Fitting an antibody to a mixed polar and hydrophobic site on a DUF2322 protein

A surface that mixes charges with exposed hydrocarbon poses a chemical problem: a binder must cover the greasy parts without stranding polar groups away from water. The target here, a DUF2322 family protein from Gammaproteobacteria (possibly a single domain of it), presented such a surface across its helices and loops. All structures and binding effects below were computed rather than measured, so they remain predictions however reasonable they seem.

Target sequence: MAQNNFGAGFAQLSDCSHLSQLSLHNFTTNSTHIVPNTPGKQASCKIFYAISRNPEQHITALEARQGLILFGDYVTEERAHANTHPNIRVLLNIIKNNEVWTVTPS

Starting antibody Fv: VH: QVQLQESGPGLVAPSQSLSITCTVSGFSLTERIVNWVRQPPGKGLEWLGMILRNGNTDYNSALKSRLSISKDNSKSQVFLKMNSLHTDDTARYYCARDSIEGMSYWGQGTTLTVSS VL: DIVLTQSPASLSASVGETVTITCRASGNIYGFLAWYQQKQGKSPQLLVYYANILADGVPSRFSGSGSGTQYSLKINSLQPEDFGSYYCQHYEELPETFGGGTKLEIK

Folding the sequences together gives this model.
Amino acid sequence: MAQNNFGAGFAQLSDCSHLSQLSLHNFTTNSTHIVPNTPGKQASCKIFYAISRNPEQHITALEARQGLILFGDYVTEERAHANTHPNIRVLLNIIKNNEVWTVTPS
Amino acid sequence: QVQLQESGPGLVAPSQSLSITCTVSGFSLTERIVNWVRQPPGKGLEWLGMILRNGNTDYNSALKSRLSISKDNSKSQVFLKMNSLHTDDTARYYCARDSIEGMSYWGQGTTLTVSS
Amino acid sequence: DIVLTQSPASLSASVGETVTITCRASGNIYGFLAWYQQKQGKSPQLLVYYANILADGVPSRFSGSGSGTQYSLKINSLQPEDFGSYYCQHYEELPETFGGGTKLEIK
Repeated sequence: MAQNNFGAGFAQLSDCSHLSQLSLHNFTTNSTHIVPNTPGKQASCKIFYAISRNPEQHITALEARQGLILFGDYVTEERAHANTHPNIRVLLNIIKNNEVWTVTPS
Repeated sequence: QVQLQESGPGLVAPSQSLSITCTVSGFSLTERIVNWVRQPPGKGLEWLGMILRNGNTDYNSALKSRLSISKDNSKSQVFLKMNSLHTDDTARYYCARDSIEGMSYWGQGTTLTVSS
Repeated sequence: DIVLTQSPASLSASVGETVTITCRASGNIYGFLAWYQQKQGKSPQLLVYYANILADGVPSRFSGSGSGTQYSLKINSLQPEDFGSYYCQHYEELPETFGGGTKLEIK
């Protein structure tokens, strides 16, 4: 099953069917990344929503690591072939560049 | 339960080719990534390469010209082929399931001896 | 390719002692490091991933730490079953590489 590629905790994530997208804002560079809640992107939406549920709605390196754990084997695919999974690349860059992002659900 | 099991020829002459099969159960090769790792007698672990869900591969830089990894998803088998064998290729060969959480599942390994 | 240098290459210790094994990377690996234990004649077993997260079923006397290029595995209160070889491995980029190993022997 496709969900077997995800990591521990993915199956317990809250549903985000009430959302149309997540807006991710890089606090450091003032740039934006959109995670749409469309077919093929629902897993990314669930993961980013889950890891940003903290008082500041931030994703730092700590939350990004949790996101990578949830993405499971898809992370290895992105490492093998860059930009196969752009949402995973965002998390990898947060870790490598020590970035801070905020998440605005809509 | 997840299992991996290697099988190979045991003994091969120098300059010949190696083919080792990893048979997996408890997961689908369409959903998981498999690594190959070897260990010469008395020495450390050496990563050989991996095969991704879609069949794409990546290899150890020093061995790349001699290695080929492929799979048959319907038979749950991953294949390691190595050409132009040297006595230095004598090792125990393992397959292991990859994940971002490391390689938690390994086969028992199969020993290859390259000797004339 | 990122090279991992383990030290020491070998180590003798007694049951009940605490030991530390180090792994230095030739470039920043951002915590994408795993530790494996291999008992003689057996397949490697995962101990730690992401530098400091214990794999399922691993006793709490094991701990990983480090960041950047410097990482450590600590084994508190050694038990008889802890003797064997230990390997670090990075997965920051491909190719993945292993450290040269540390052999931990009973004194």

Numbering runs sequentially along each chain, not by an antibody convention. Binder residues are marked VH or VL, and unmarked residues belong to the target. Each candidate was built from and compared with the working design, the best one up to that point.

The first candidate had valine in place of VH Glu31, which hydrogen-bonded to Asn4, and isoleucine in place of VL Phe32, which lay against Leu68 and Ile95. The result was a large predicted loss. No reliable bound structure emerged, so neither replacement could be singled out.

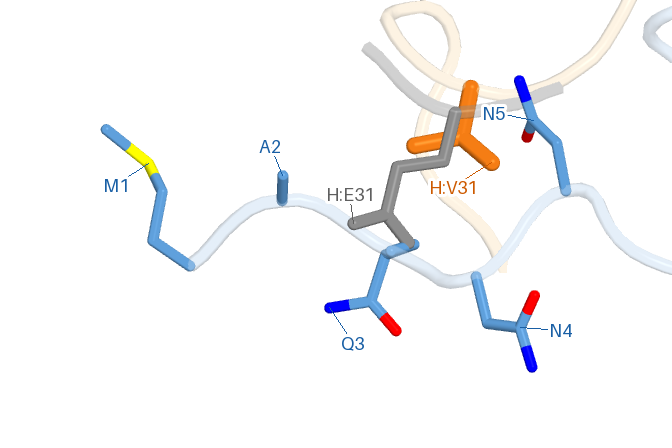
Valine in place of VH Glu31 near Asn4 and Asn5, with the old side chain gray, the new one orange and target residues blue. Here and below, any dashes link polar atoms that lie close in one sampled model; only those that persist from model to model count as bonds in the text.

Next came leucine in place of VL Glu92, the salt-bridge partner of Lys96, and tryptophan in place of VL Glu96, which had no steady contact. The modelled interaction got weaker. The tryptophan reached Arg79, but the leucine only grazed Arg79 and Lys96. Giving up an acid beside the lysine was a likely cost.

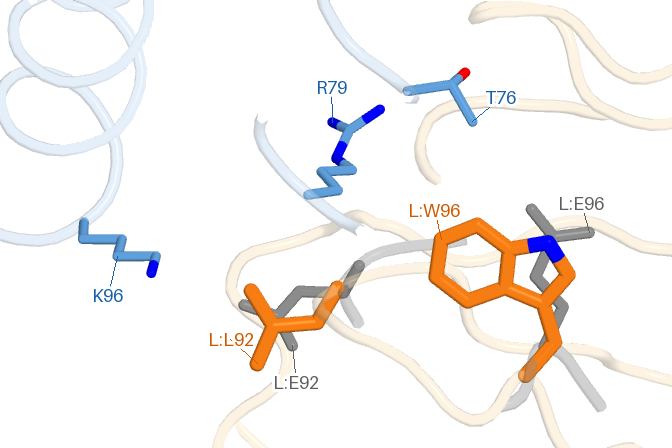
Leucine in place of VL Glu92 and tryptophan in place of VL Glu96, with Thr76, Arg79 and Lys96.

Proline in place of VH Ile100, which touched Gly72 and Val75 from CDR-H3, was paired with phenylalanine in place of VL Leu94, which touched Ala80. This was computed to be favorable and became the working design. The proline settled against Gly7 and Gly72, while the phenylalanine covered Arg79 as well as Ala80. Glycines leave backbone exposed, which may suit a compact ring, though either replacement could have supplied the gain.

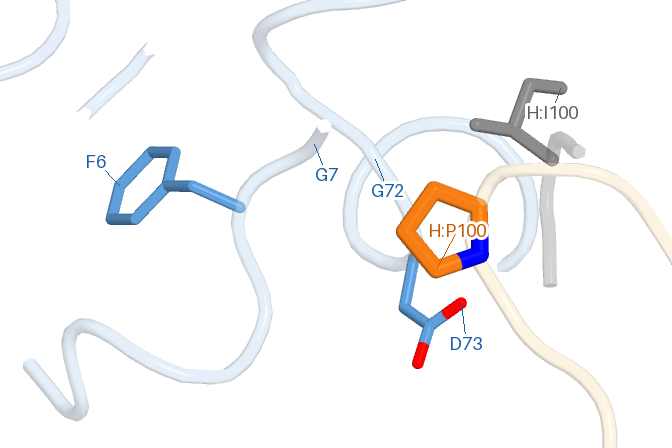
Proline in place of VH Ile100 by Phe6, Gly7, Gly72 and Asp73, with the old binder laid onto the new pose.

Another candidate carried tyrosine in place of VH Asn56, which hydrogen-bonded to His81, and threonine in place of VL Tyr30, which rested on Lys96. Binding was predicted to weaken sharply. The new tyrosine touched Ala80 and His81 without that hydrogen bond, the threonine scarcely reached the target, and VL Glu92 lost its salt bridge. The ring of VL Tyr30 may have helped hold Lys96 in position.

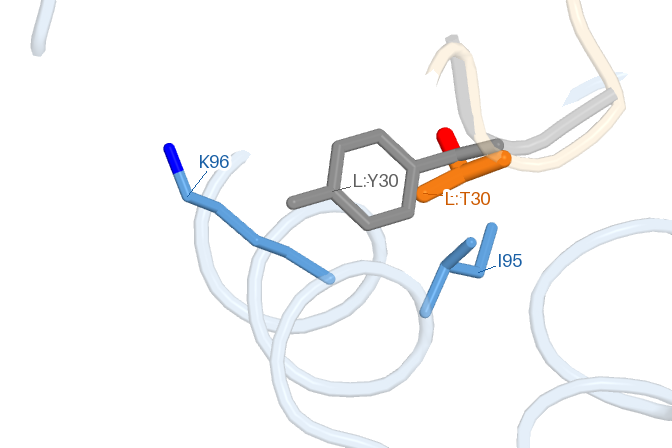
Threonine in place of VL Tyr30, with Ile95 and Lys96.

The same sites then received lysine in place of VH Asn56 and glutamate in place of VL Tyr30. These were computed to be unfavorable. The lysine touched His81, while the glutamate met Ile95 and made a backbone-mediated hydrogen bond with Arg65. That apparently did not repay the loss of the His81 hydrogen bond and the aromatic cover on Lys96.

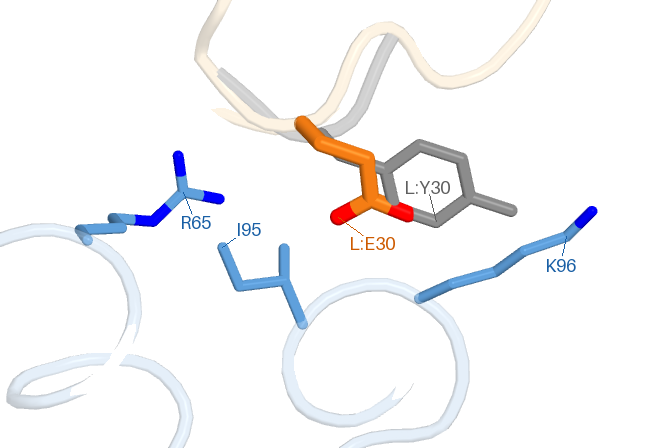
Glutamate in place of VL Tyr30, with Arg65, Ile95 and Lys96.

Two acids were shortened next, with aspartate in place of VH Glu31, by now bonded to Asn5 through backbone, and aspartate in place of VL Glu92, paired with Lys96. A predicted gain followed, and both were carried forward. Those bonds persisted, VH Pro100 reached Phe6, and VL Tyr30 took over the Ile95 contact from VL Phe32. Shorter side chains may have kept the same bonds at less cost in flexibility.

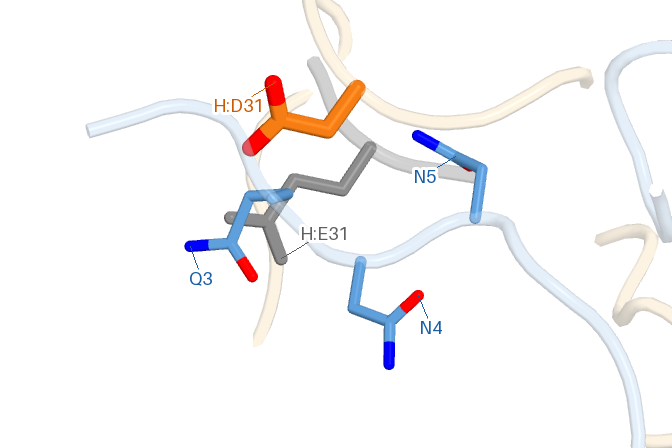
Aspartate in place of VH Glu31, with Gln3, Asn4 and Asn5.

Isoleucine in place of VH Pro100, which lay against Phe6, Gly7, Gly72 and Asp73, came with tyrosine in place of VL Phe32, which touched Leu68 and Leu92. The modelled interaction got much weaker. The isoleucine merely brushed Asp73, the tyrosine kept only Leu68, and the Lys96 salt bridge vanished. Both a branched chain against backbone and a hydroxyl among leucines could have fitted poorly.

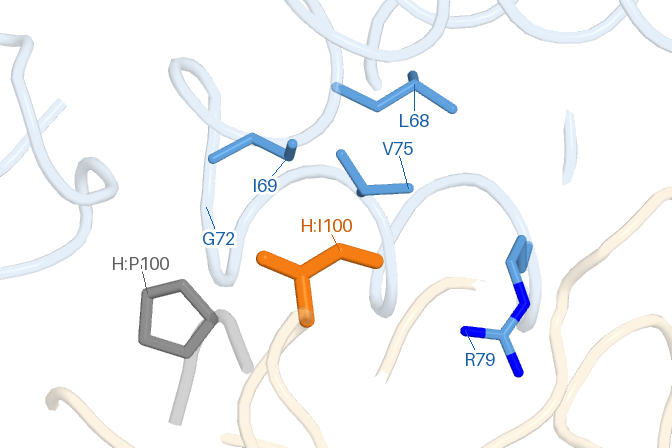
Isoleucine in place of VH Pro100 near Gly72 and Val75, with the old binder laid onto the new pose.

The following candidate put glycine in place of VH Ser99, which grazed Asp73, and arginine in place of VL Tyr50, which covered Leu68 and Ile69 and had a backbone-mediated hydrogen bond with Arg65. The predicted loss was large, and the complex could not be modelled with confidence. A positive charge near Arg65 and a looser CDR-H3 were both possible causes.

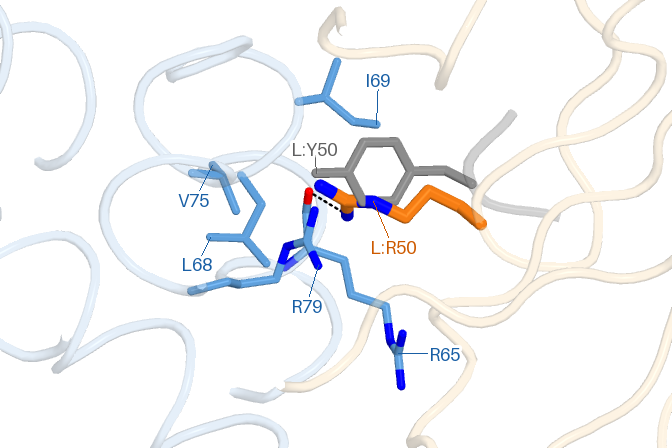
Arginine in place of VL Tyr50, with Arg65, Leu68 and Ile69.

Leucine in place of VH Arg53, salt-bridged to Glu77, was combined with glycine in place of VL Phe94, which covered Arg79 and Ala80. Predicted binding was essentially unchanged, and the working design stayed. The leucine spread over Asn5, Asp73, Tyr74 and Glu77, whereas the glycine hardly met Arg79. New contacts may have offset the lost ones.

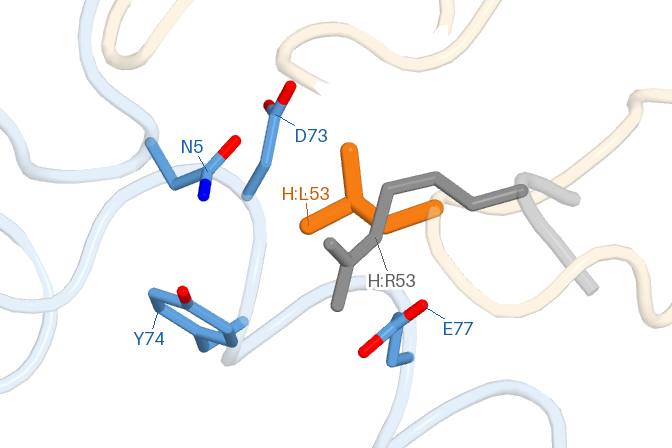
Leucine in place of VH Arg53, with Asn5, Asp73, Tyr74 and Glu77.

Then came tyrosine in place of VH Arg32, which bonded to the Asn4 backbone and paired with Asp73, and leucine in place of VH Asp98, whose charge sat near that same aspartate. The modelled interaction got stronger, and this became the working design. The tyrosine kept the backbone bond and added hydrogen bonding and packing with Asn4, while the leucine rested on Thr76. Relief of acid-to-acid repulsion plausibly helped outweigh the lost salt bridge.

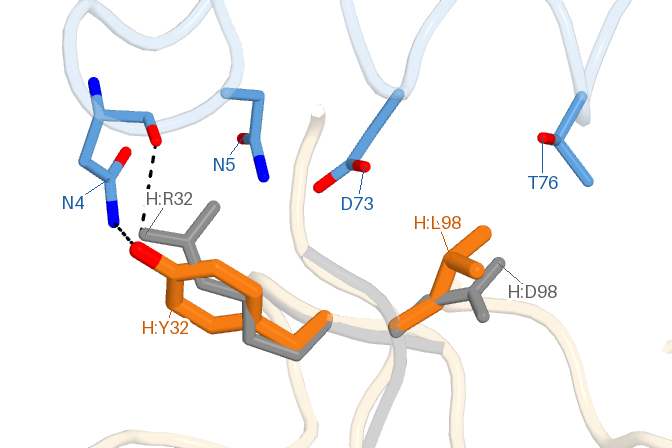
Tyrosine in place of VH Arg32 and leucine in place of VH Asp98, with Asn4, Asn5, Asp73 and Thr76.

Asparagine in place of VH Ser99, still grazing Asp73, accompanied isoleucine in place of VH Pro100, whose contacts now included Asn5. The pair was predicted to weaken binding. The asparagine added no contact, and the isoleucine kept only Gly7 and a backbone-mediated bond with Asp73, suggesting a poorer fit than proline's.

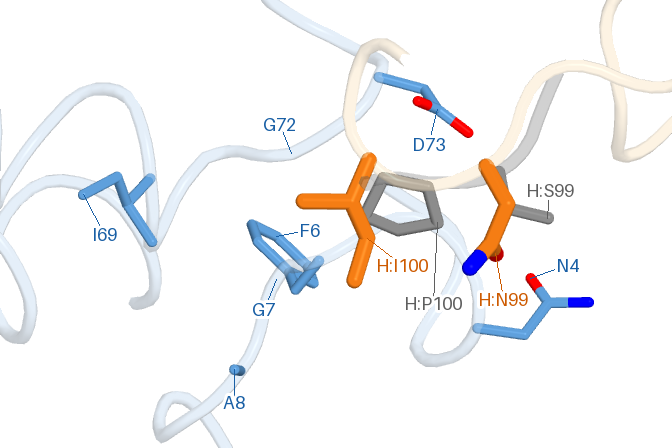
Asparagine in place of VH Ser99 and isoleucine in place of VH Pro100, with Phe6, Gly7, Gly72 and Asp73.

Isoleucine in place of VH Pro100 and tyrosine in place of VL Phe32 were retried on this working design, where the phenylalanine touched Leu68, Arg79, Leu92 and Ile95. They were computed to be strongly unfavorable. No dependable structure was obtained, perhaps because two broad contacts were disturbed at once.

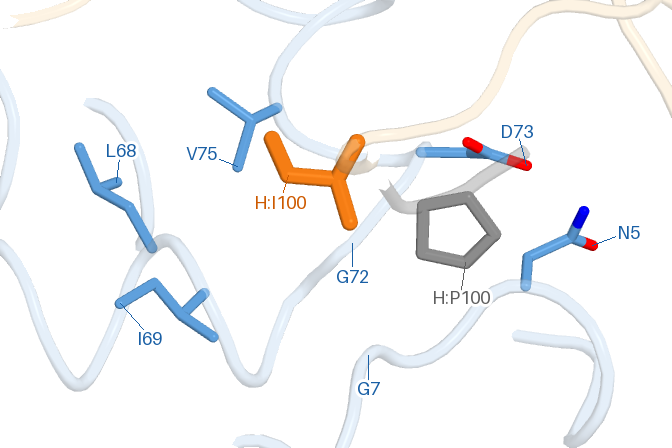
Isoleucine in place of VH Pro100 near Gly7, Gly72 and Asp73, with the candidate laid onto the earlier design's pose.

Isoleucine in place of VH Pro100 was also joined by valine in place of VL Ile53, which touched Ile69. This brought a predicted loss. The isoleucine again held only Gly7 and Asp73, and the shorter valine almost lost Ile69, so thinner packing at either site could have been responsible.

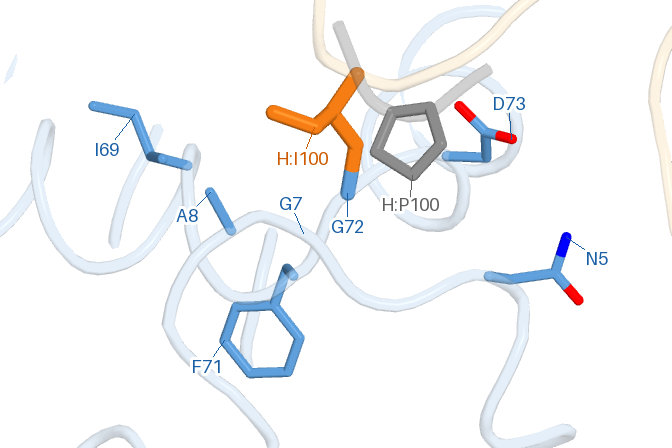
Isoleucine in place of VH Pro100, with Asn5, Gly7, Gly72 and Asp73.

A further candidate combined isoleucine in place of VH Pro100 with aspartate in place of VH Asn54, which had no steady contact. The modelled interaction became far weaker. The aspartate stayed unengaged, the isoleucine touched only Gly72, and VH Tyr32 no longer lay against Asn4. Losing proline's fit probably contributed, but the contacts did not fully explain the size of the drop.

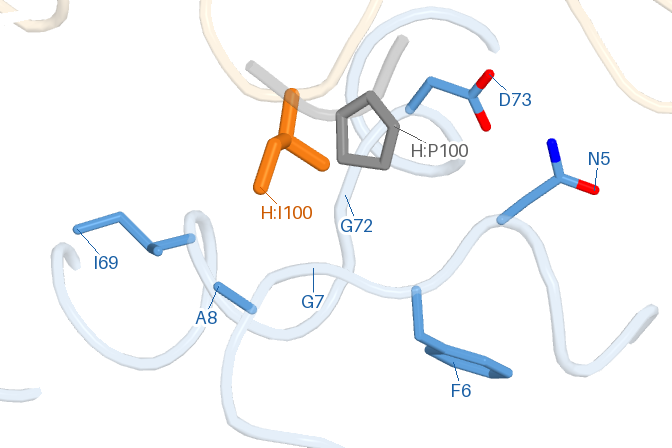
Isoleucine in place of VH Pro100, with Phe6, Gly7, Gly72 and Asp73.

Lysine in place of VH Asn56, which rested on His81, was tried with serine in place of VL Ile53, the partner of Ile69. Binding was predicted to weaken. The lysine still touched His81, but the serine barely reached Ile69. Although VL Tyr49 picked up that residue, a small polar side chain probably suited this hydrophobic spot poorly.

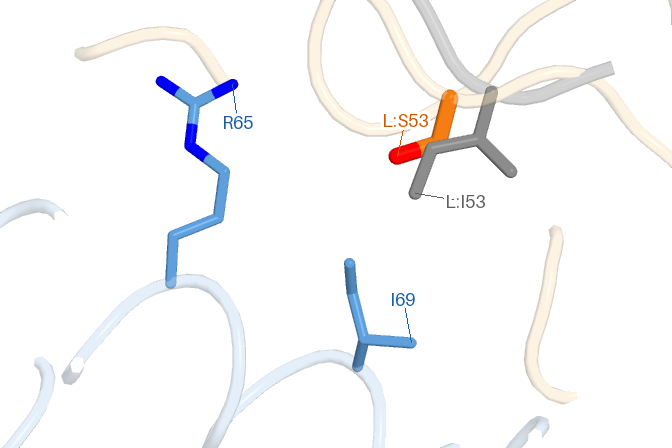
Serine in place of VL Ile53, with Arg65 and Ile69.

Alanine in place of VH Tyr32, which bonded to Asn4, came with histidine in place of VH Asn56, beside His81. The computed effect was about neutral, and neither was kept. The alanine made no steady contact and the histidine only skimmed Ala80, while VH Ile33 gained Asp73. The contacts did not readily explain this tolerance, but it suggested that the tyrosine was dispensable.

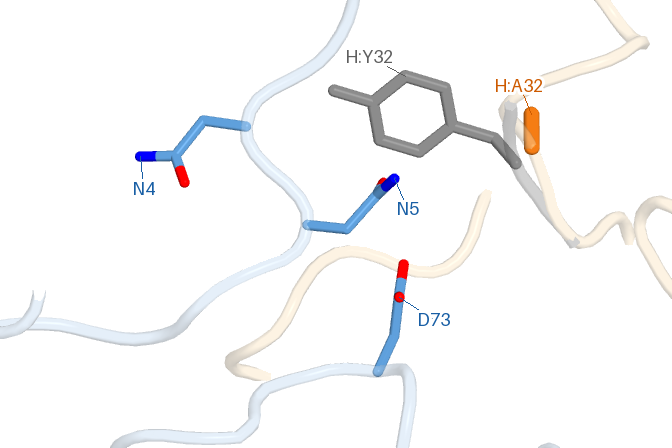
Alanine in place of VH Tyr32, with Asn4, Asn5 and Asp73.

The best design overall carried VH Asp31, Tyr32, Leu98 and Pro100 with VL Asp92 and Phe94. Its interface was modelled with confidence, and it showed a large predicted gain over the start.

Final sequence: VH: QVQLQESGPGLVAPSQSLSITCTVSGFSLTDYIVNWVRQPPGKGLEWLGMILRNGNTDYNSALKSRLSISKDNSKSQVFLKMNSLHTDDTARYYCARLSPEGMSYWGQGTTLTVSS VL: DIVLTQSPASLSASVGETVTITCRASGNIYGFLAWYQQKQGKSPQLLVYYANILADGVPSRFSGSGSGTQYSLKINSLQPEDFGSYYCQHYDEFPETFGGGTKLEIK

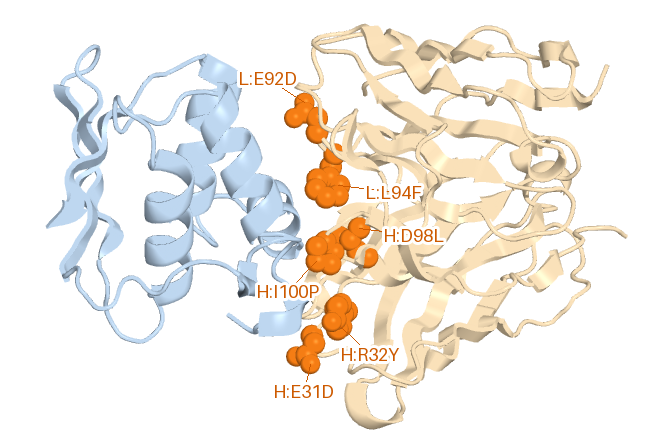
The final complex, with the target pale blue, the binder pale orange and side chains that differ from the start as orange spheres.

Because replacements always came in pairs, advice on any single position remains an inference. The predictions favored a compact proline at VH 100 against Gly7 and Gly72, and an uncharged leucine at VH 98 on Thr76. Over Leu68, Ile69, Leu92, Ile95 and Lys96, they favored the aromatic rings of VL Tyr30, Phe32 and Tyr50, a full-sized hydrophobic residue at VL 53, and an acid at VL 92 to pair with the lysine. Aspartate suited VH 31, while VH 32, VH 53 and VL 94 appeared more forgiving. The predictions argued against returning isoleucine to VH 100, placing an acid beside Asp73, or shrinking or adding polarity to the VL side chains that covered the hydrophobic patch.